Interviewer: The target is a hemerythrin-like domain-containing protein from Rubricoccus marinus, and the binder is a nanobody.

The target sequence is: MRGGMGEDMDTIHALLADHQAIERRVVDRSDGVETWTESDDPEVAARIREHVRQMDARLEDGRPIRRWDPLFAEIFEHADAITMEIEDTERGVRVVETSNDPYVVRLIQQHAHRAVSEFVDRGMDRAHEPTPLPEGY

The starting binder is: DVQLQESGGGLVQAGGSLRLSCAASGSISSFLVTGWWRQAPGKEREFVARISISGIIYLADSVKGRFTISIDSAENTLALQMNRLKPEDTAVYYCFAEDDDLYWGQGTQVTVSS

Co-folded model of the target and the binder:
């Protein structure tokens, strides 16, 4: 828990501190979501790419982050049902997250809209607010 | 379960200083992140300061240059040194600690009179 989580948390918090330099676009899919997270600042762009790969590794390994957040806890309970495709862009990263389970699709979309987009919009002020599960979930 | 207890709050004149402390029932150095939030009457909680286990510090813009956050491993406490206090700093200050879970203290009142 300690060592590897510490580096991942440092990356997350650096992005939260620099949130005003981050641009984000989210497109819902019937089976998930497609997102672009980018920055004109090359150091922020590199950190975005690093962060996405850190989270992909945690999802693959079943190593949760943010367990106290109801949405994140539920996502990691269903980690094996989520497929993440990552492609670098010139300014950051494009990610496609999908699932064959329609309930997991709702978790994916909730995460993109009510967690990550809010982190980008509000930075550190959002960091310790929980994220609700999707309505009717 | 982890318990956090703040101390050091009180009434101070504008321009004065206070030092808040947060004691943990377990080792403070076992958390990945520790820090402070505050809530003024009728307002939402706002971030004040945090320090990671690797020593990386973030401060809210409103307190930069005035507040300093530190961990005292020997005393097993998290500290917030608050200098050049303003009436706008009046709030209940909450300590937090995070690992896989998130823990909050009960809060300590800081009142800055003009």
């Amino acid at each position: 828990m300690r060592g590897g989580m510490g580096e991942d948390m440092d990356t997350i918090h650096a992005l939260l501190a620099d949130h005003q330099a981050i641009e984000r676009r989210v497109v819902d899919r019937s089976d998930g979501v497609e997102t672009w997270t980018e920055s004109d600042d090359p150091e922020v762009a590199a950190r975005i790419r690093e962060h996405v790969r850190q989270m992909d590794a945690r999802l693959e390994d079943g190593r949760p982050i943010r367990r106290w957040d109801p949405l994140f806890a539920e996502i990691f309970e269903h980690a094996d049902a989520i497929t993440m495709e990552i492609e670098d862009t010139e300014r950051g990263v494009r990610v496609v997250e999908t699932s064959n389970d329609p309930y997991v699709v709702r978790l994916i979309q909730q995460h993109a809209h009510r967690a990550v987009s809010e982190f980008v919009d509000r930075g550190m002020d959002r960091a310790h607010e929980p994220t609700p599960l999707p309505e009717g979930y | 379960d982890v318990q956090l207890q703040e101390s050091g709050g009180g009434l101070v004149q504008a321009g004065g200083s206070l030092r808040l402390s947060c004691a943990a029932s377990g080792s403070i150095s076992s958390f990945l992140v520790t820090g402070w939030w505050r809530q003024a009457p009728g307002k939402e909680r706002e971030f004040v300061a945090r320090i990671s286990i690797s020593g990386i510090i973030y401060l809210a813009d409103s307190v930069k240059g005035r507040f300093t956050i530190s961990i005292d491993s020997a005393e097993n406490t998290l500290a917030l040194q608050m200098n050049r206090l303003k009436p706008e700093d009046t709030a209940v200050y909450y300590c937090f600690a995070e690992d896989d879970d998130l823990y909050w203290g009960q809060g300590t009142q800081v009142t800055v009179s003009s």

Where do they meet?

Designer: The site includes the target's helical residues M5, G6, M9, D10, H13, A14, A17, M124 and D125, plus loop residues P64 through W68, H128 and E129. Numbering is sequential along each chain, with no antibody scheme. Every structure and effect on binding here comes from computation, not experiment.

Interviewer: Does L32F with E98V improve predicted binding?

Designer: No, it makes it far worse. The binder's L32, in CDR1, rests against target M5, while E98, in CDR3, hydrogen-bonds to target W68 and H128. Valine cannot make those bonds and phenylalanine may crowd its neighbors, but this candidate has no reliable pose to show which matters.

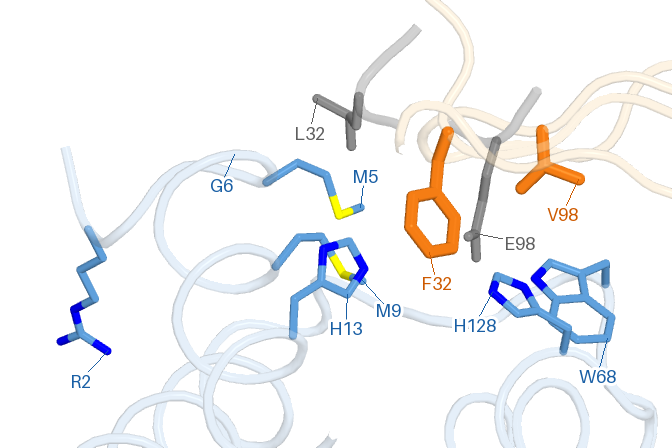
L32F and E98V are shown near target M5, W68 and H128, with old side chains gray, new ones orange and target residues blue. These views use one predicted model apiece and draw its polar contacts as dashes; the text goes by what most predictions agree on, which may be fewer bonds.

Interviewer: So if I introduce I53W and L102A instead, does binding go down?

Designer: Yes, it is predicted to drop sharply, leaving the placement uncertain. The binder's I53, in CDR2, has no stable contact, but L102, in CDR3, lies against target W68 and H128. Alanine probably leaves those rings poorly covered, though the bulky new tryptophan could also hurt.

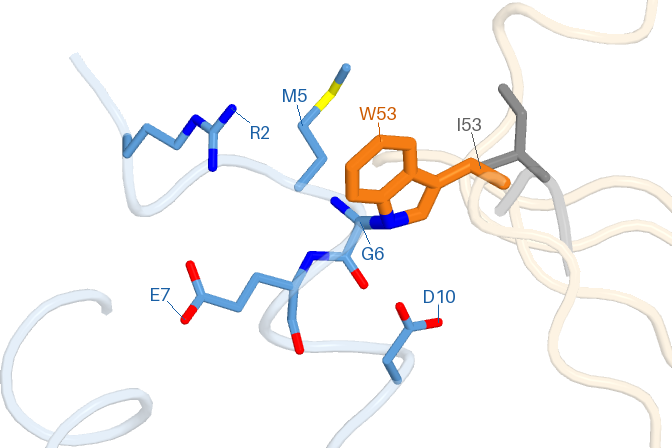
I53W is shown with target G6, E7 and D10.

Interviewer: Does the D99S candidate bind more tightly than the starting design?

Designer: No, predicted binding is essentially unchanged. Neither side chain at this CDR3 position steadily touches the target. Nearby, binder D100 takes over D101's salt bridge to target R67 and loses its own backbone hydrogen bond there. The starting design remains the current lead.

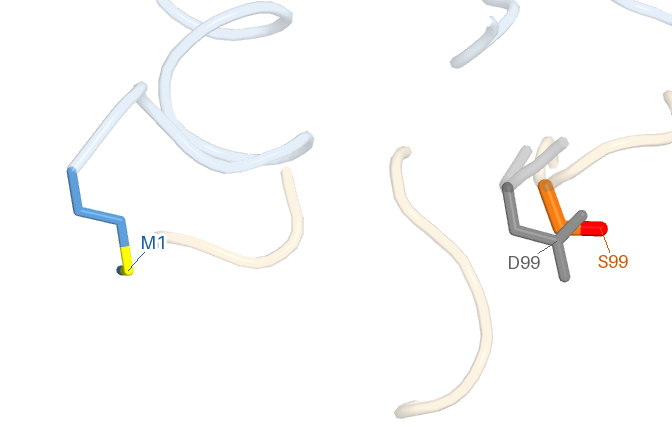
D99S is shown with target M1.

Interviewer: How would you classify the effect of D100N on binding: increased, decreased or unchanged?

Designer: Greatly increased, in the prediction. The binder's D100, in CDR3, contacts only target R67, through packing and a backbone-to-backbone hydrogen bond. Asparagine keeps both, hydrogen-bonds to the backbone of target P64, R66 and R67, and nestles against M5 and I65. Its own backbone also pairs with that of target W68.

The likely reason is that an amide can donate hydrogen bonds to the loop's carbonyl oxygens, which a charged aspartate side chain cannot. Although binder Y58 loses a hydrogen bond to target A14, this candidate becomes the current lead.

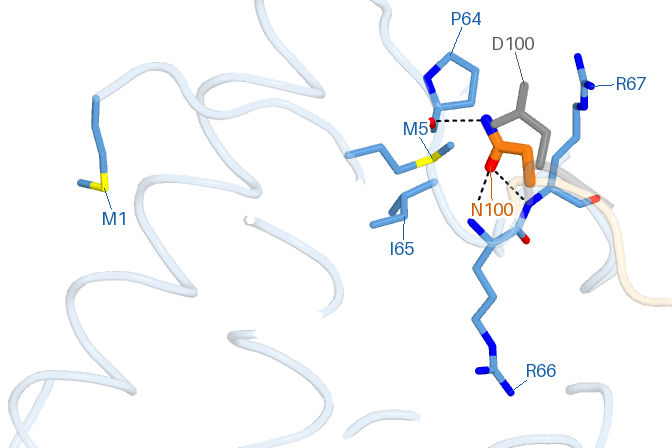
D100N is shown beside target M5 and P64 through R67.

Interviewer: Does adding R50Q and S54T improve binding?

Designer: Yes, modelled binding improves, and both CDR2 mutations carry forward. Glutamine keeps arginine's hydrogen bond to target H13 and its contact with M124, but gives up packing against H13 and a salt bridge to D10. Threonine only grazes target D10, where serine makes a hydrogen bond. Binder Y58 regains its bond to the target's A14 backbone, perhaps offsetting these losses, but the contacts don't fully explain the gain.

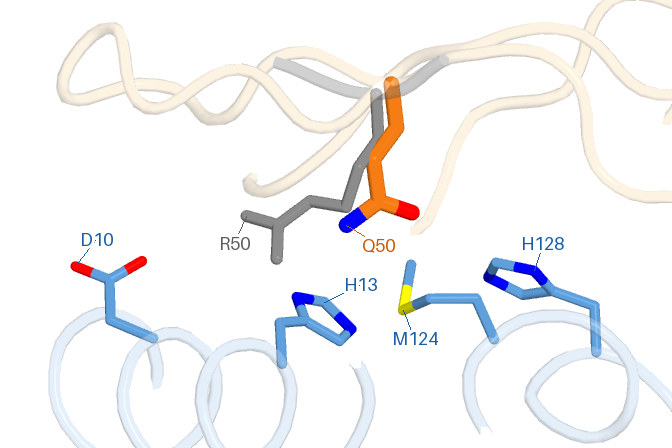
R50Q is shown among target D10, H13 and M124.

Interviewer: If I introduce V33R and D101S, does binding go down?

Designer: Yes, a steep drop is predicted. In CDR1, arginine touches target H13 just as valine does. In CDR3, serine loses D101's salt bridge to target R67 and merely brushes W68. Binder W37 and F96 also lose contacts with target H128, so both the missing charge pair and the added bulk are plausible causes.

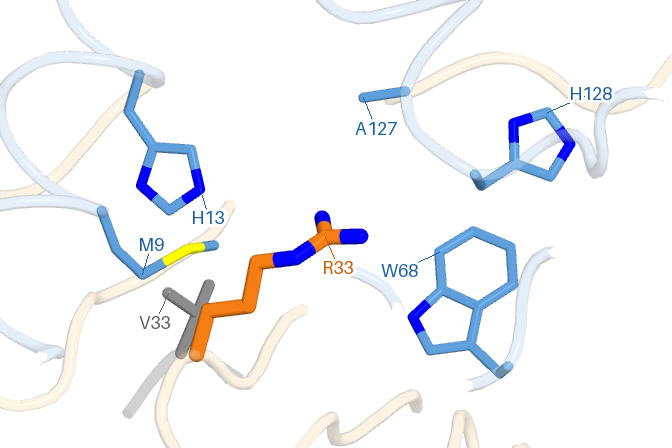
V33R is shown with target M9, H13 and H128.

Interviewer: Does the candidate with D99E and L102R bind more tightly than the current lead?

Designer: No, computed binding is much weaker, with no dependable pose. Binder D99 only skims target M5 and M9, so I suspect L102R more: it puts a charge where leucine covers target W68 and H128.

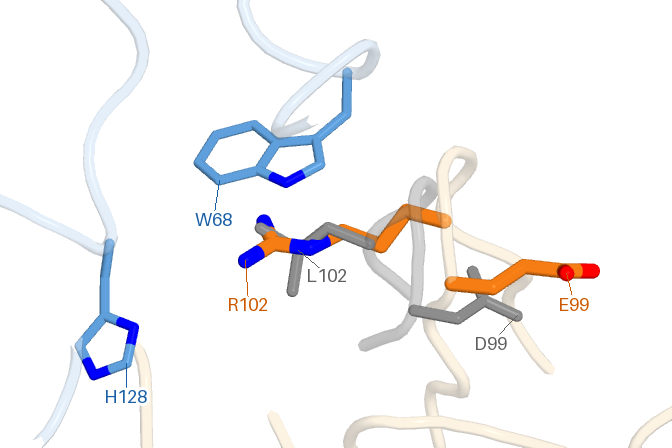
L102R and D99E are shown with target W68 and H128.

Interviewer: Classify binding with D99M and D101E: increased, decreased or unchanged?

Designer: Heavily decreased, by prediction. Glutamate keeps the charge that pairs with target R67, but its extra length may spoil the geometry. Methionine, meanwhile, makes a peripheral polar position hydrophobic. Without a trustworthy structure, the cause stays open.

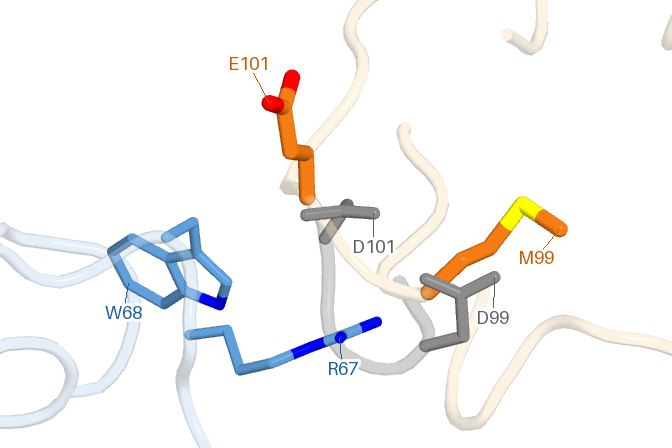
D101E and D99M are shown with target R67 and W68.

Interviewer: Does Y58K improve binding?

Designer: No, it makes predicted binding far worse. In the current lead, this CDR2 tyrosine lies across target H13 and A17 and hydrogen-bonds to the backbone of A14. The candidate cannot be placed reliably, but as a single mutation it suggests that a flexible, charged chain is a poor substitute for that ring and hydroxyl.

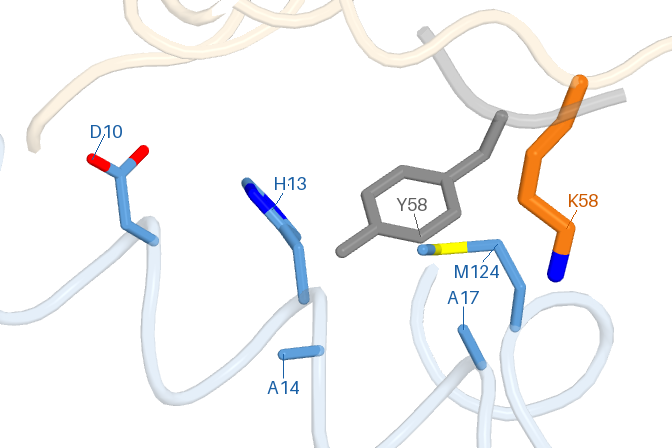
Y58K is shown beside target H13, A14 and A17.

Interviewer: So if I introduce V33S and F96H, does binding go down?

Designer: Yes, it is expected to drop. Serine hardly reaches target H13, which valine sits against. Histidine, in CDR3, keeps phenylalanine's contact with target H128 and adds a hydrogen bond, but binder W37 loses its own bond there, and Q50 leaves target M124. The new polar contacts apparently don't repay the lost packing.

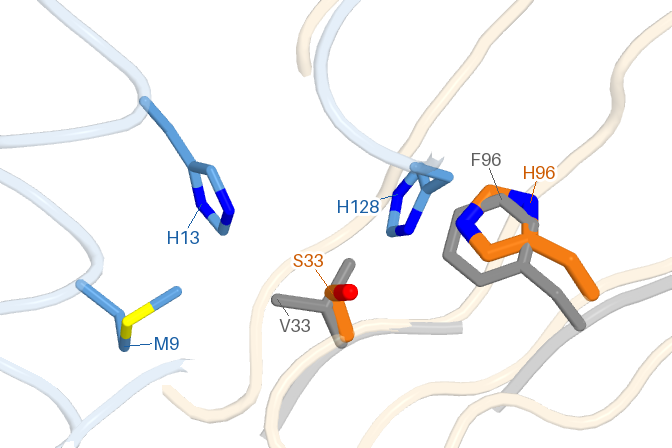
V33S and F96H are shown with target M9, H13 and H128.

Interviewer: Does the candidate with F96N and L102T bind more tightly than the current lead?

Designer: No, modelled binding is far weaker, and no convincing pose emerges. Binder F96 and L102 both press against target H128, with L102 also covering W68. Smaller, more polar side chains probably strip away that hydrophobic cover.

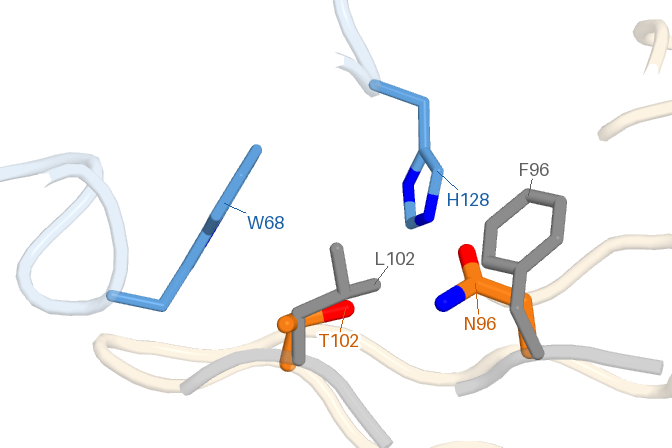
L102T and F96N are shown near target W68 and H128.

Interviewer: With Y58H and L102I, is binding increased, decreased or unchanged?

Designer: The prediction is a large decrease. Histidine still meets target H13 and A17 but lacks tyrosine's bond to the A14 backbone. Isoleucine still meets target W68 and H128, yet binder N100 loses its contact with target M5 and its bond to P64. Branching closer to the backbone may shift CDR3, though either mutation could be responsible.

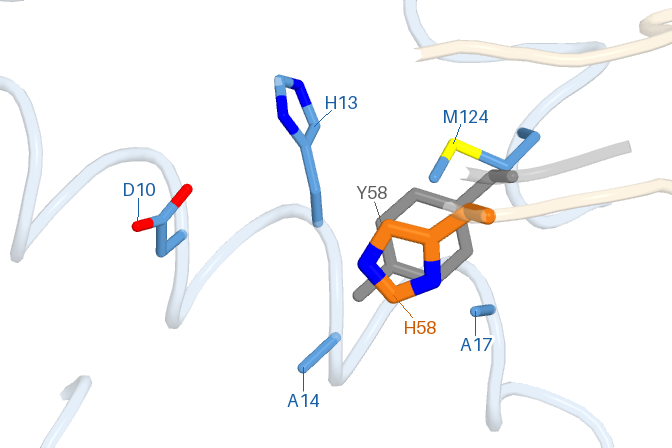
Y58H is shown with target H13, A14, A17 and M124.

Interviewer: Does L32E with D99N improve binding?

Designer: Yes, predicted binding improves, and this candidate becomes the current lead. Glutamate stays against target G6 and M9 while losing leucine's contact with M5. Asparagine, like aspartate, only skims target M5 and M9, and now also W68. These small changes don't explain the gain, and neither mutation can take the credit alone.

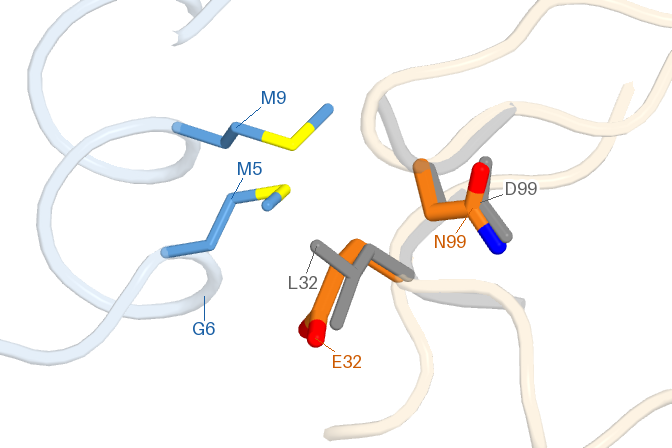
L32E and D99N are shown near target M5, G6 and M9.

Interviewer: If I introduce E32L and N100D, does binding go down?

Designer: Yes, computed binding drops. Leucine recovers its contact with target M5, but aspartate loses all of asparagine's hydrogen bonds to the target loop and simply leans on R67. That fits the need for a donor at binder position 100.

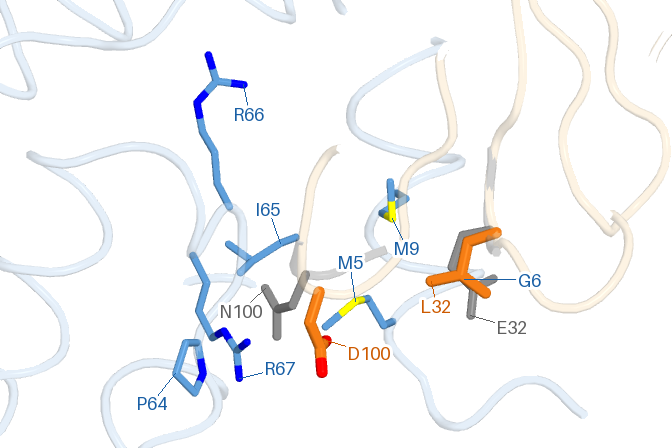
N100D and E32L are shown with target M5, M9 and P64 through R67.

Interviewer: Does the candidate with Q50R and N100T bind more tightly than the current lead?

Designer: No, binding is predicted to be much weaker. Arginine restores the salt bridge to target D10 but lacks glutamine's contact with M124. Threonine still touches target M5 and R67, yet of asparagine's hydrogen bonds it keeps only the backbone pairing with R67. Its hydroxyl can donate, but probably lacks the amide's reach.

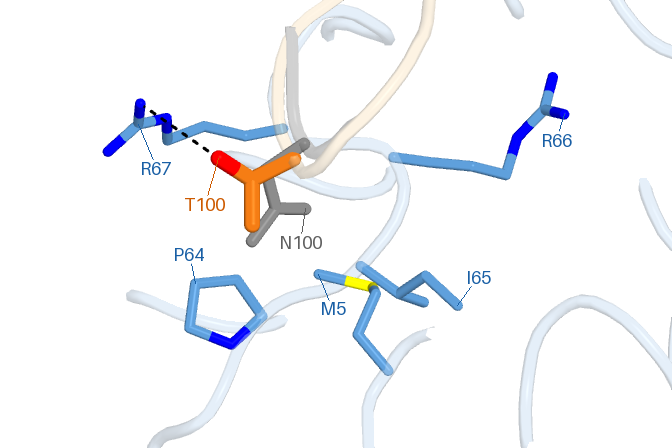
N100T is shown beside target M5 and P64 through R67.

Interviewer: How would you classify binding with T54D and N100S?

Designer: Sharply decreased in the prediction, with the pose unresolved. Aspartate would put a negative charge near target D10, and serine is probably too short to reproduce asparagine's bonds to the target loop. Either could hurt.

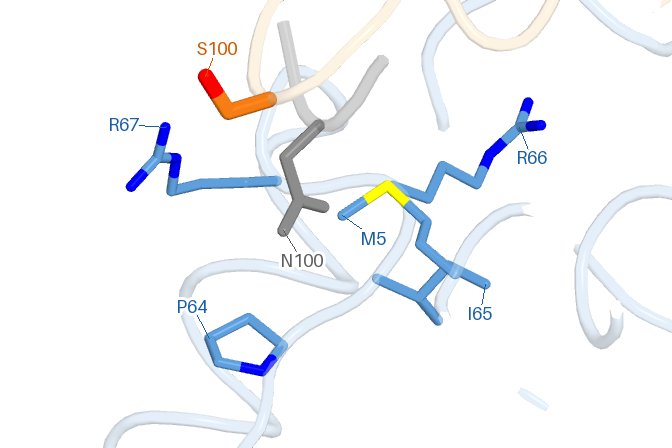
N100S is laid onto the earlier design's pose, beside target M5 and P64 through R67.

Interviewer: Does Y58Q with L102I improve binding?

Designer: No, it makes modelled binding worse. Glutamine touches only target H13, giving up tyrosine's contacts with A14, A17 and M124, while isoleucine stays against target W68 and H128. Binder S52 and T54 gain hydrogen bonds to target D10, apparently too little to compensate.

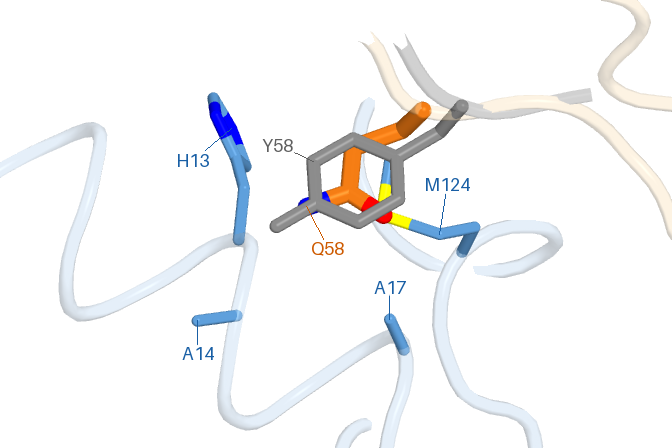
Y58Q is shown with target H13, A14, A17 and M124.

Interviewer: Which design comes out best overall?

Designer: The one carrying L32E, R50Q, S54T, D99N and D100N. It has a confidently modelled interface and is predicted to bind far better than the starting design.

Its sequence is: DVQLQESGGGLVQAGGSLRLSCAASGSISSFEVTGWWRQAPGKEREFVAQISITGIIYLADSVKGRFTISIDSAENTLALQMNRLKPEDTAVYYCFAENNDLYWGQGTQVTVSS

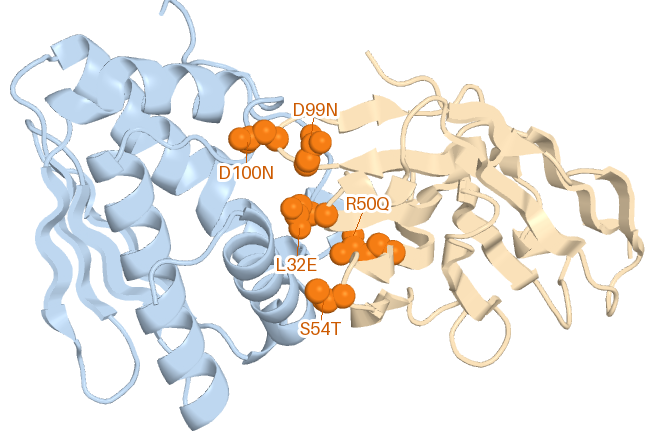
The whole final complex is shown with the target pale blue, the binder pale orange and side chains that differ from the start as orange spheres.

Interviewer: What does this target want from a binder?

Designer: Most clearly, the predictions favor asparagine at binder position 100, bonding to the backbone of the target's P64 to W68 loop, and tyrosine at 58, lying along the target helix from H13 to A17. They also favor keeping the binder's hydrophobic W37, F96, L102 and W104 around target H128, V33 against target H13, E98 bonded to target W68 and H128, and D101 paired with target R67. That evidence is less direct, coming from contacts and paired mutations.

Binder positions 32, 50 and 99 accept suitable polar replacements, and a salt bridge to target D10 appears dispensable. The predictions argue against aspartate or short hydroxyl side chains at binder position 100, replacing the tyrosine at 58, and small, charged or beta-branched residues at 102.